Client: The target is the FecR N-terminal domain-containing protein from Stenotrophomonas: MPATAHQQAEFRFARESLARLWRSDMRQAERWARYDLIREHLVRQWPAQATRIDCMMLDWVSALRHPAPPAEATDTVRADPDCAK

The starting nanobody, numbered sequentially along its chain, is: QVQLQESGGGLVQAGGSLRLSCAASGTTSGIYRYGWYRQAPGKEREFVATIFPFDMTDYADSVKGRFTISRDNAKNTVYLQMNSLKPEDTAVYYCAVRLRDRVGASYWGQGTQVTVSS

Consultant: All structures and binding outcomes here are computed predictions, not measurements.

Client: The first trial makes F54→N in the binder's CDR2, and R100→K and R102→A in CDR3. F54 lies against target C55, D80, D82 and C83. R100 pairs with target D54 and hydrogen-bonds through its backbone to target R39, despite their like charges. R102 has no stable partner. What is the predicted effect on binding?

Consultant: Positive, so this becomes the parent sequence. N54 rests on target L58, and A102 on target V43. K100 keeps the backbone bond, losing both the salt bridge and the close like charge. Less crowding of positive charges may help, though no mutation is tested alone.

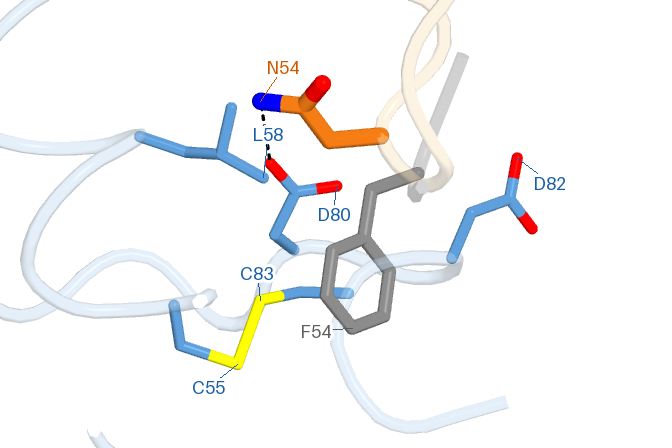
F54→N near target C55, L58, D80, D82 and C83, with the old side chain gray, the new one orange and target residues blue. Throughout, dashed lines are the polar contacts of just the one model drawn; the text goes by what most predictions agree on, which may be fewer bonds.

Client: Next come Y59→T in CDR2 and S106→R in CDR3. Y59's backbone bonds to target Q28, while S106 makes no lasting contact. Is the binder predicted to be less effective?

Consultant: No, more effective, and both mutations carry forward. T59 keeps the bond, binder D61 adds a backbone bond to Q28, and R106 grazes target D36. The extra bond, or positive charge near that aspartate, could account for the gain.

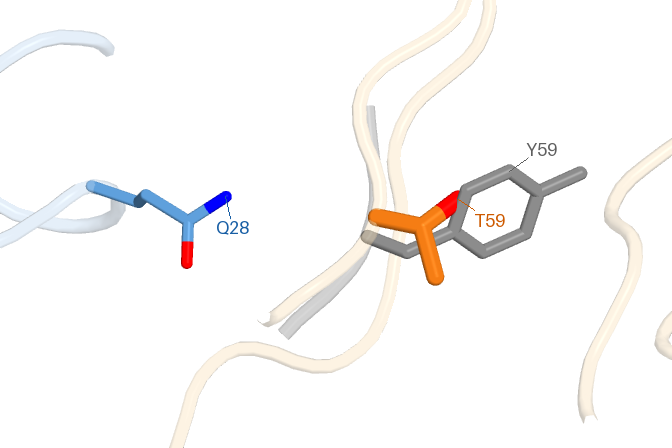
Y59→T beside target Q28.

Client: Now Y32→L in CDR1, with R98→I and D101→S in CDR3. Y32 hydrogen-bonds to target D36 and leans on R39, R98 forms a salt bridge with D36, and D101 brushes target R39 and V43. Does this compromise predicted recognition?

Consultant: Yes, so the parent stays. L32 sits against target R39 and D54, I98 hardly reaches D36, and S101 has no steady contact. Hydrocarbon side chains cannot replace the polar bonds to D36, which probably explains the decline.

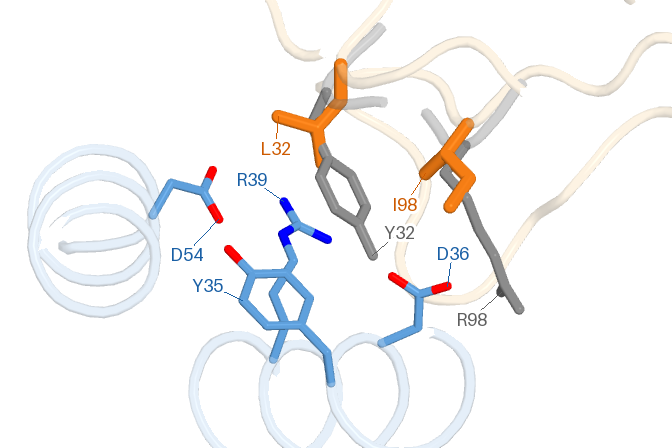
Y32→L and R98→I around target D36, R39 and D54.

Client: Consider M56→I, T59→Y and V103→A. M56, in CDR2, nestles among target W32, V61, S62 and R65. T59's backbone bonds to target Q28, and V103 skims target E40 and R44. I claim variant and parent are predicted to bind about equally. True or false?

Consultant: False; the variant is predicted to bind far worse. I56 touches target L58, S62 and R65 but loses W32 and V61. Y59 keeps the backbone bond, and A103 skims E40. Branched isoleucine may fit poorly where flexible methionine reaches, though undoing the threonine at 59 could also contribute.

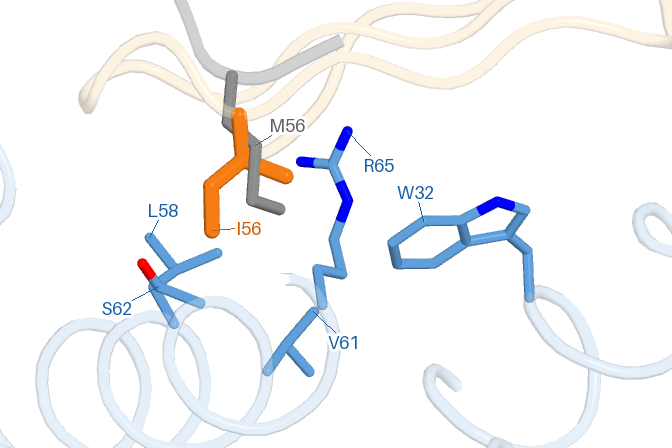
M56→I among target W32, L58, V61, S62 and R65.

Client: What about M56→I with D101→S? The parent's M56 occupies that patch beside target W32, and D101 lightly touches target R39 and V43. What is the modelled effect?

Consultant: Strongly negative. I56 touches only target L58, and S101 finds no partner. Binder V103 settles against target E40 and R44 without rescuing the variant. The methionine's lost packing is the likelier cause, since D101 has little contact to lose.

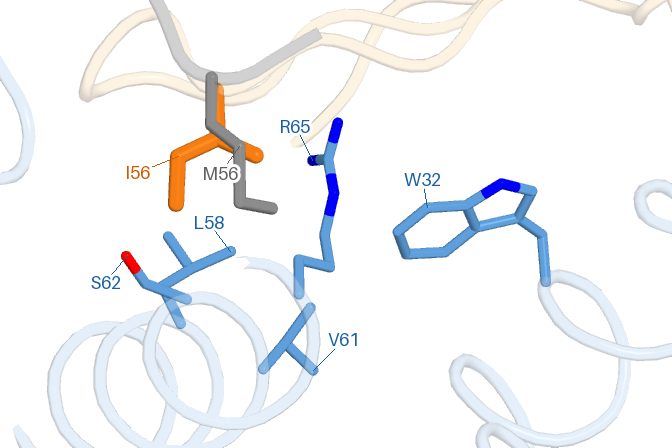
M56→I with target W32, L58, V61, S62 and R65.

Client: This trial combines Y32→K, R98→Y and A102→G. Y32 and R98 both bond to target D36, while A102 sits at the edge of target E40, V43 and R44. Should we expect a less effective binder?

Consultant: Yes, far less effective in the prediction. No reliable bound arrangement emerges, so new contacts cannot be read. Removing R98's salt bridge is a plausible cause, and a lysine at 32 does not make up for the combined changes.

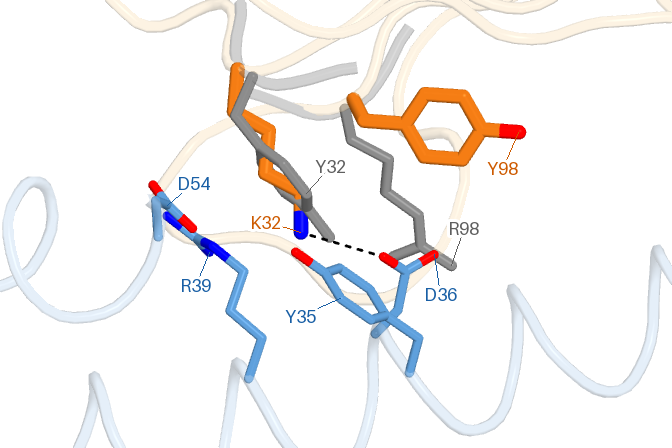
Y32→K and R98→Y near target Y35, D36 and R39.

Client: Take Y32→R, T50→Y and D101→T. Y32 contacts target D36 and R39, T50 in CDR2 rests on target W32, and D101 brushes target R39 and V43. Is modelled recognition compromised?

Consultant: No, it improves, giving a new parent. R32 forms a salt bridge with D36 and lies along R39 despite their shared charge. Y50 packs against W32, and T101's backbone bonds to R39. Binder F47 lets go of target A29 and W32, and binder F52 of target Y35. The new bonds and aromatic packing may together outweigh those losses.

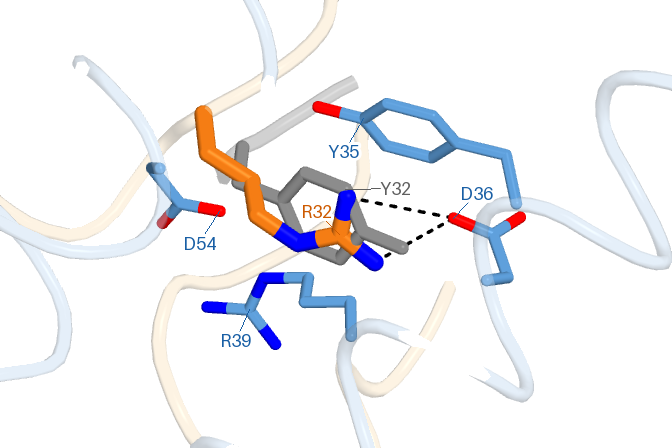
Y32→R beside target Y35, D36, R39 and D54.

Client: On that parent come M56→I and A102→S. M56 still meets target W32, V61, S62 and R65, and A102 rests on target V43 and R44. Is it true that predicted binding stays about equal?

Consultant: False; it is far worse. I56 again reaches only target L58, while S102 merely grazes target E40. Both mutations give up packing, but the repeated declines with isoleucine cast suspicion on position 56.

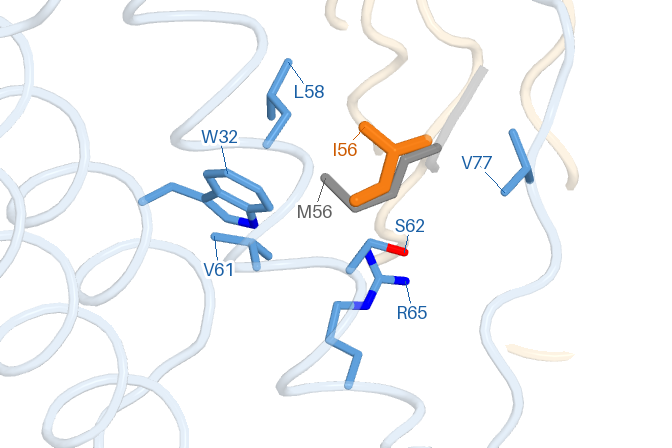
M56→I near target W32, L58, V61 and R65.

Client: Next are R32→L, Y50→R and V103→D. R32 pairs with target D36, Y50 lies on target W32, and V103 skims target E40 and R44. What is the computed effect?

Consultant: Heavily negative, with no trustworthy placement of the binder. The variant removes a salt bridge partner and an aromatic ring, and adds an acid near E40. Any of these could hurt.

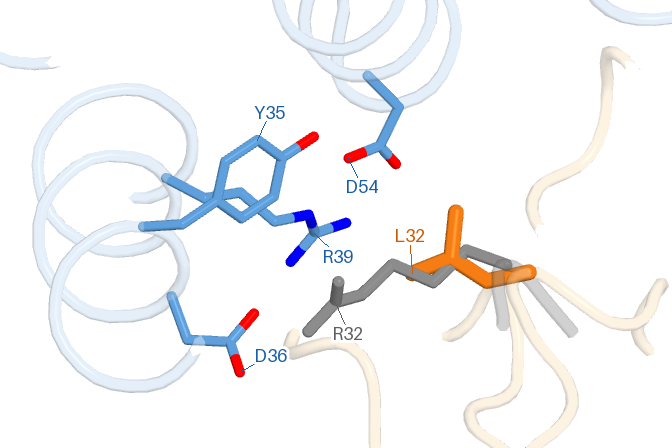
R32→L near target D36, R39 and D54, with the variant overlaid on the parent's pose.

Client: How about N54→Y and K100→E? N54 touches target L58. K100 bonds through its backbone to target R39 and, in this parent, pairs with target D82. Do these make the binder less effective in the prediction?

Consultant: Yes, much less, and the binding geometry is uncertain. Glutamate would replace attraction to D82 with repulsion, and tyrosine may be awkwardly large at 54.

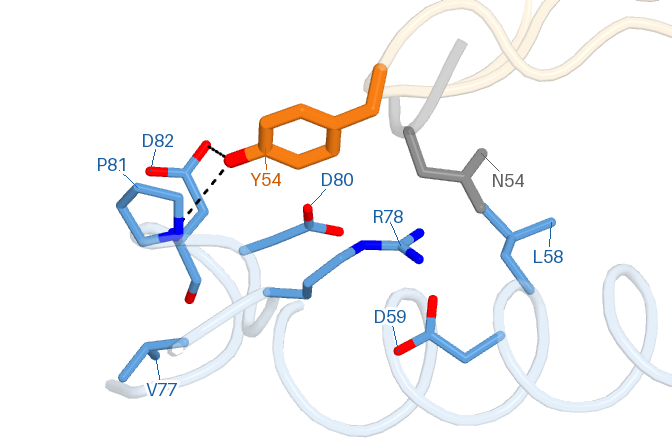
N54→Y near target L58, D80 and D82.

Client: Now R32→H, P53→R and M56→Y. R32 pairs with target D36, P53 in CDR2 rests on target D80, and M56 fills the patch beside target W32. Does predicted recognition suffer?

Consultant: Yes, severely, despite attractive new contacts. H32 hydrogen-bonds to target D54, R53 forms salt bridges with target D80 and D82, and Y56 packs against target W32, L58 and S62 while bonding to R65. The contacts do not readily explain the drop, although position 32 loses D36 and binder K64 approaches the similarly charged target R65.

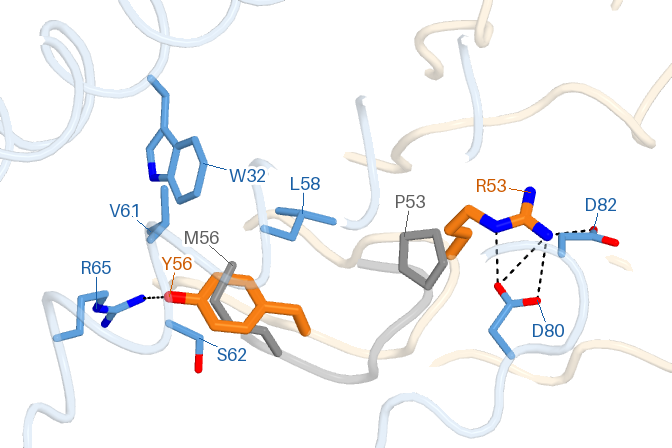
M56→Y and P53→R with target W32, L58, R65, D80 and D82.

Client: Consider R32→N, Y50→W and A102→E. They replace residues touching target D36 and R39, target W32, and target V43 and R44, respectively. My claim is that modelled binding matches the parent's. True or false?

Consultant: False; it is much worse. N32 bonds to target D54 instead of D36, W50 stays on W32, and E102 only grazes R39. Binder D61 and T101 also lose their backbone bonds to target Q28 and R39. The damage appears spread across the interface.

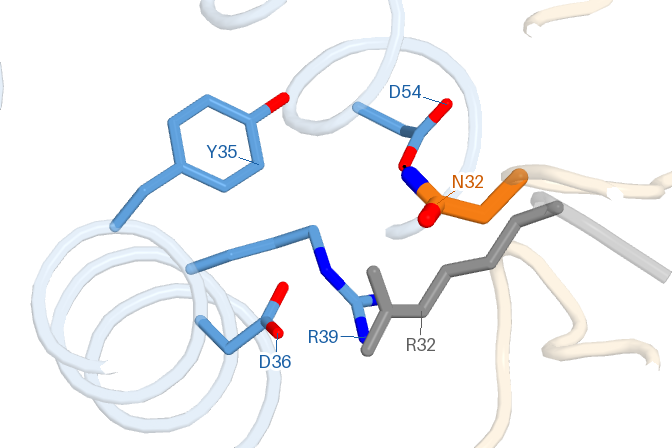
R32→N beside target D36, R39 and D54.

Client: This trial has Y50→R, M56→L and, in CDR3, L99→Y. Y50 and M56 both lie against target W32, and L99 just reaches target R39. What is the expected effect?

Consultant: Sharply negative, and no dependable complex is predicted. Changing two partners of W32 together may disrupt the packing around its ring, though L99→Y cannot be cleared.

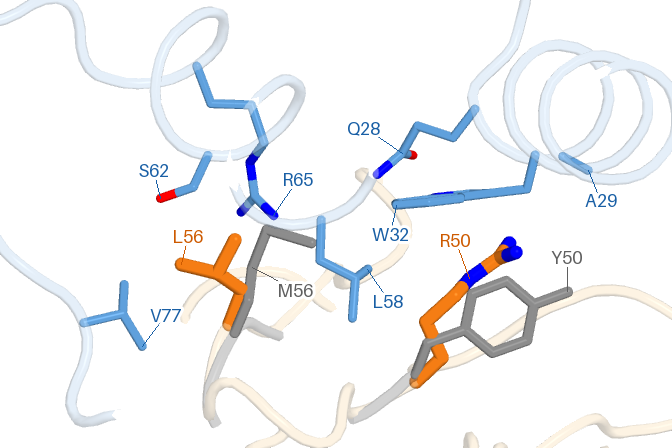
M56→L and Y50→R around target W32, L58 and R65, with the variant superimposed on the parent's pose.

Client: Next are P53→A, N54→T and T57→S, all in CDR2. P53 touches target D80, N54 touches target L58, and T57's backbone bonds to target R65. Is the binder predicted to lose effectiveness?

Consultant: No, it is about equally effective, and the parent is retained. A53 stays on D80 and adds a backbone-to-backbone hydrogen bond, T54 touches L58 and D80, and S57 keeps the R65 bond. Binder R32 also pairs with target D54. These small side chains seem to preserve the fit, but the added contacts bring no clear gain.

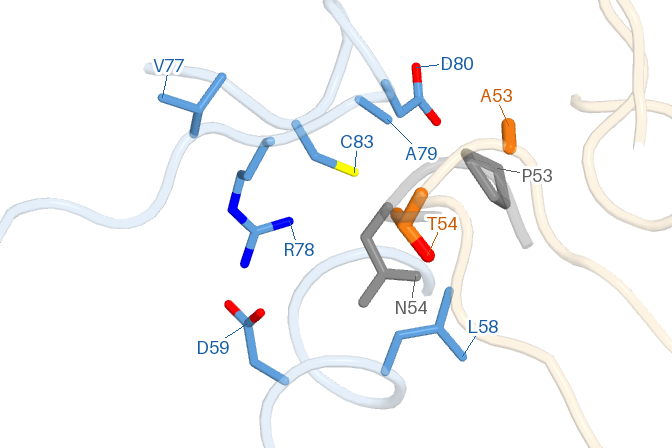
N54→T and P53→A near target L58 and D80.

Client: And T57→P with D58→E? T57 has that backbone bond to target R65. D58, also in CDR2, hydrogen-bonds to target Q28 and W32 and packs against the latter. Is computed recognition compromised?

Consultant: Yes, badly. The binder shifts position, and neither new residue holds a contact. Proline restricts the backbone and lacks an amide hydrogen, while the longer glutamate may overshoot aspartate's partners. Either could unsettle this loop.

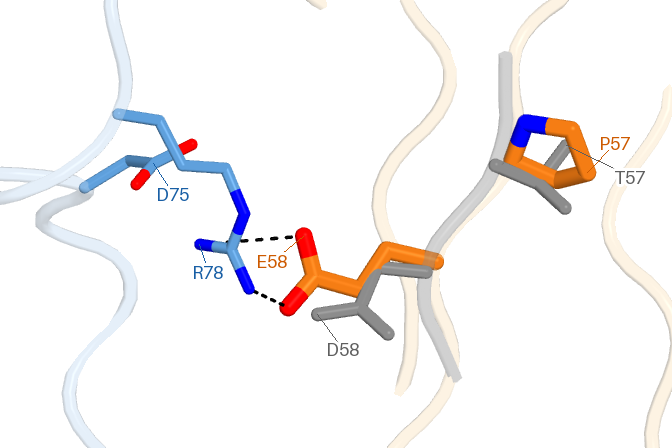
D58→E and T57→P with target D75 and R78, showing the parent overlaid on the new pose.

Client: Take R32→G, N54→D and D58→E. R32 pairs with target D36, N54 touches target L58, and D58 bonds to target Q28 and W32. Is it true that variant and parent are expected to bind similarly?

Consultant: False; the variant fares far worse, with no convincing bound structure. Glycine cannot make the salt bridge, and aspartate at 54 adds negative charge near an acidic target loop. Glutamate at 58 is again suspect, though never tested alone.

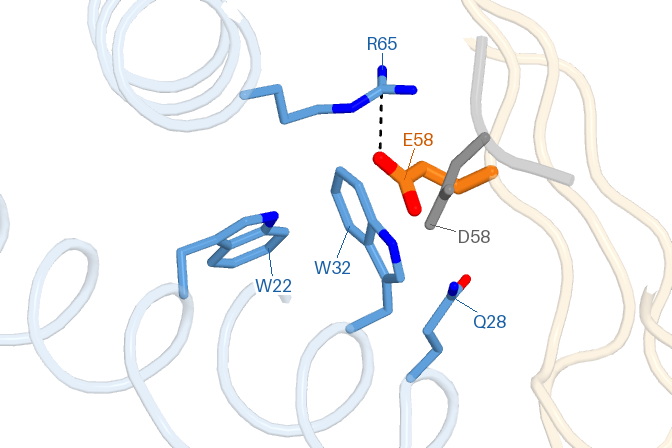
D58→E near target Q28, W32 and R65.

Client: Now R32→L, R33→S and V103→A. Both CDR1 arginines form salt bridges with target D36, and V103 skims target E40 and R44. What is the predicted effect?

Consultant: Very negative, and the binder's placement is unresolved. Stripping two positive partners from D36 seems a likelier cause than trimming the peripheral valine.

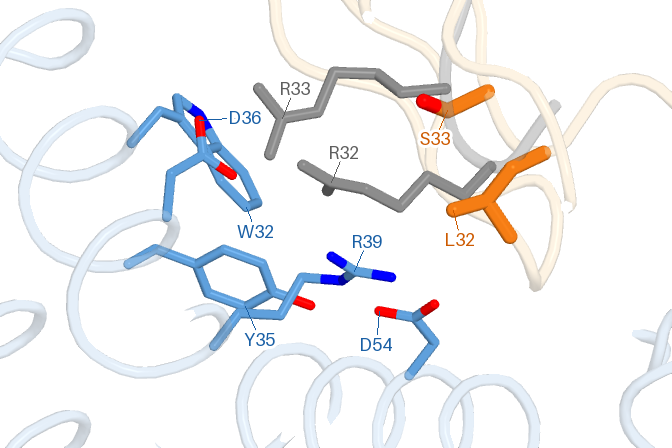
R32→L and R33→S around target D36 and R39, with the variant laid over the parent's pose.

Client: Consider R32→F, Y50→W and, in CDR3, G104→M. R32 contacts target D36 and R39, Y50 rests on target W32, and G104 lightly touches R39. Is the binder less effective in the model?

Consultant: Yes, far less, and no credible pose supports new contacts. Phenylalanine cannot pair with D36, and the extra bulk at 50 and 104 may crowd the interface.

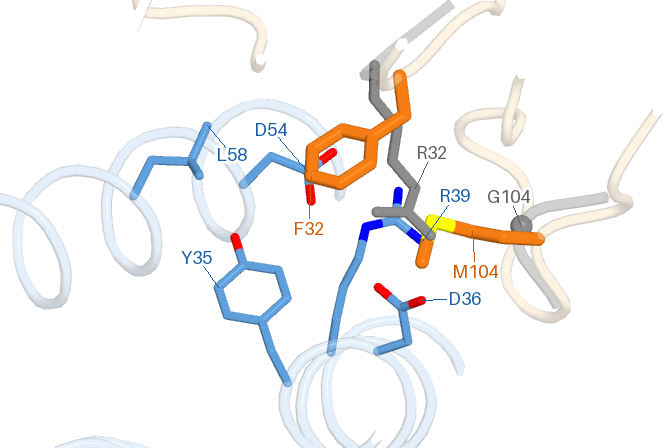
R32→F and G104→M near target Y35, D36, R39 and D54.

Client: Which design is best overall?

Consultant: The parent from the seventh trial, which has a confidently modelled interface and is predicted to bind far better than the start. It carries Y32→R, T50→Y, F54→N, Y59→T, R100→K, D101→T, R102→A and S106→R: QVQLQESGGGLVQAGGSLRLSCAASGTTSGIRRYGWYRQAPGKEREFVAYIFPNDMTDTADSVKGRFTISRDNAKNTVYLQMNSLKPEDTAVYYCAVRLKTAVGARYWGQGTQVTVSS

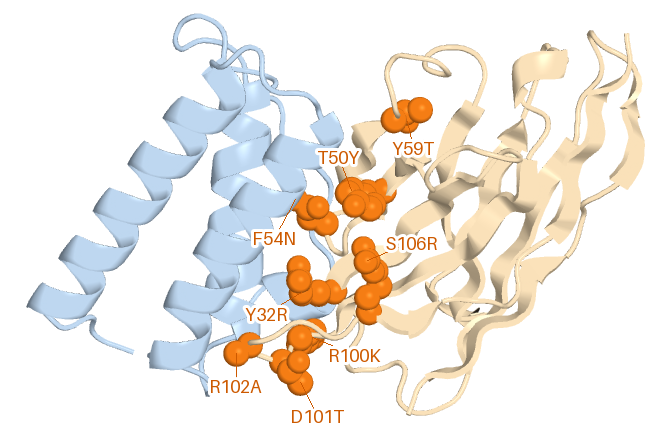
The final complex, with the target pale blue, the binder pale orange and side chains that differ from the start as orange spheres.

Client: What does this target want from a binder?

Consultant: The predictions favor positive side chains around target D36, supplied by binder R32, R33 and R98, and a lysine at 100 facing target D82. Around target W32 they favor aromatics at binder positions 50 and 52, a flexible methionine at 56 and a short, hydrogen-bonding aspartate at 58. Backbone bonds complete the interface, from binder 57 to target R65, from 59 and 61 to target Q28, and from 100 and 101 to target R39. Small side chains suit binder 53 and 54, and alanine at 102 fits against target V43 and R44.

The predictions argue against removing D36's charged partners, replacing binder M56 or D58, putting proline at 57, or introducing acids at 100, 102 or 103. Because the mutations come in groups, these preferences are inferences rather than isolated effects.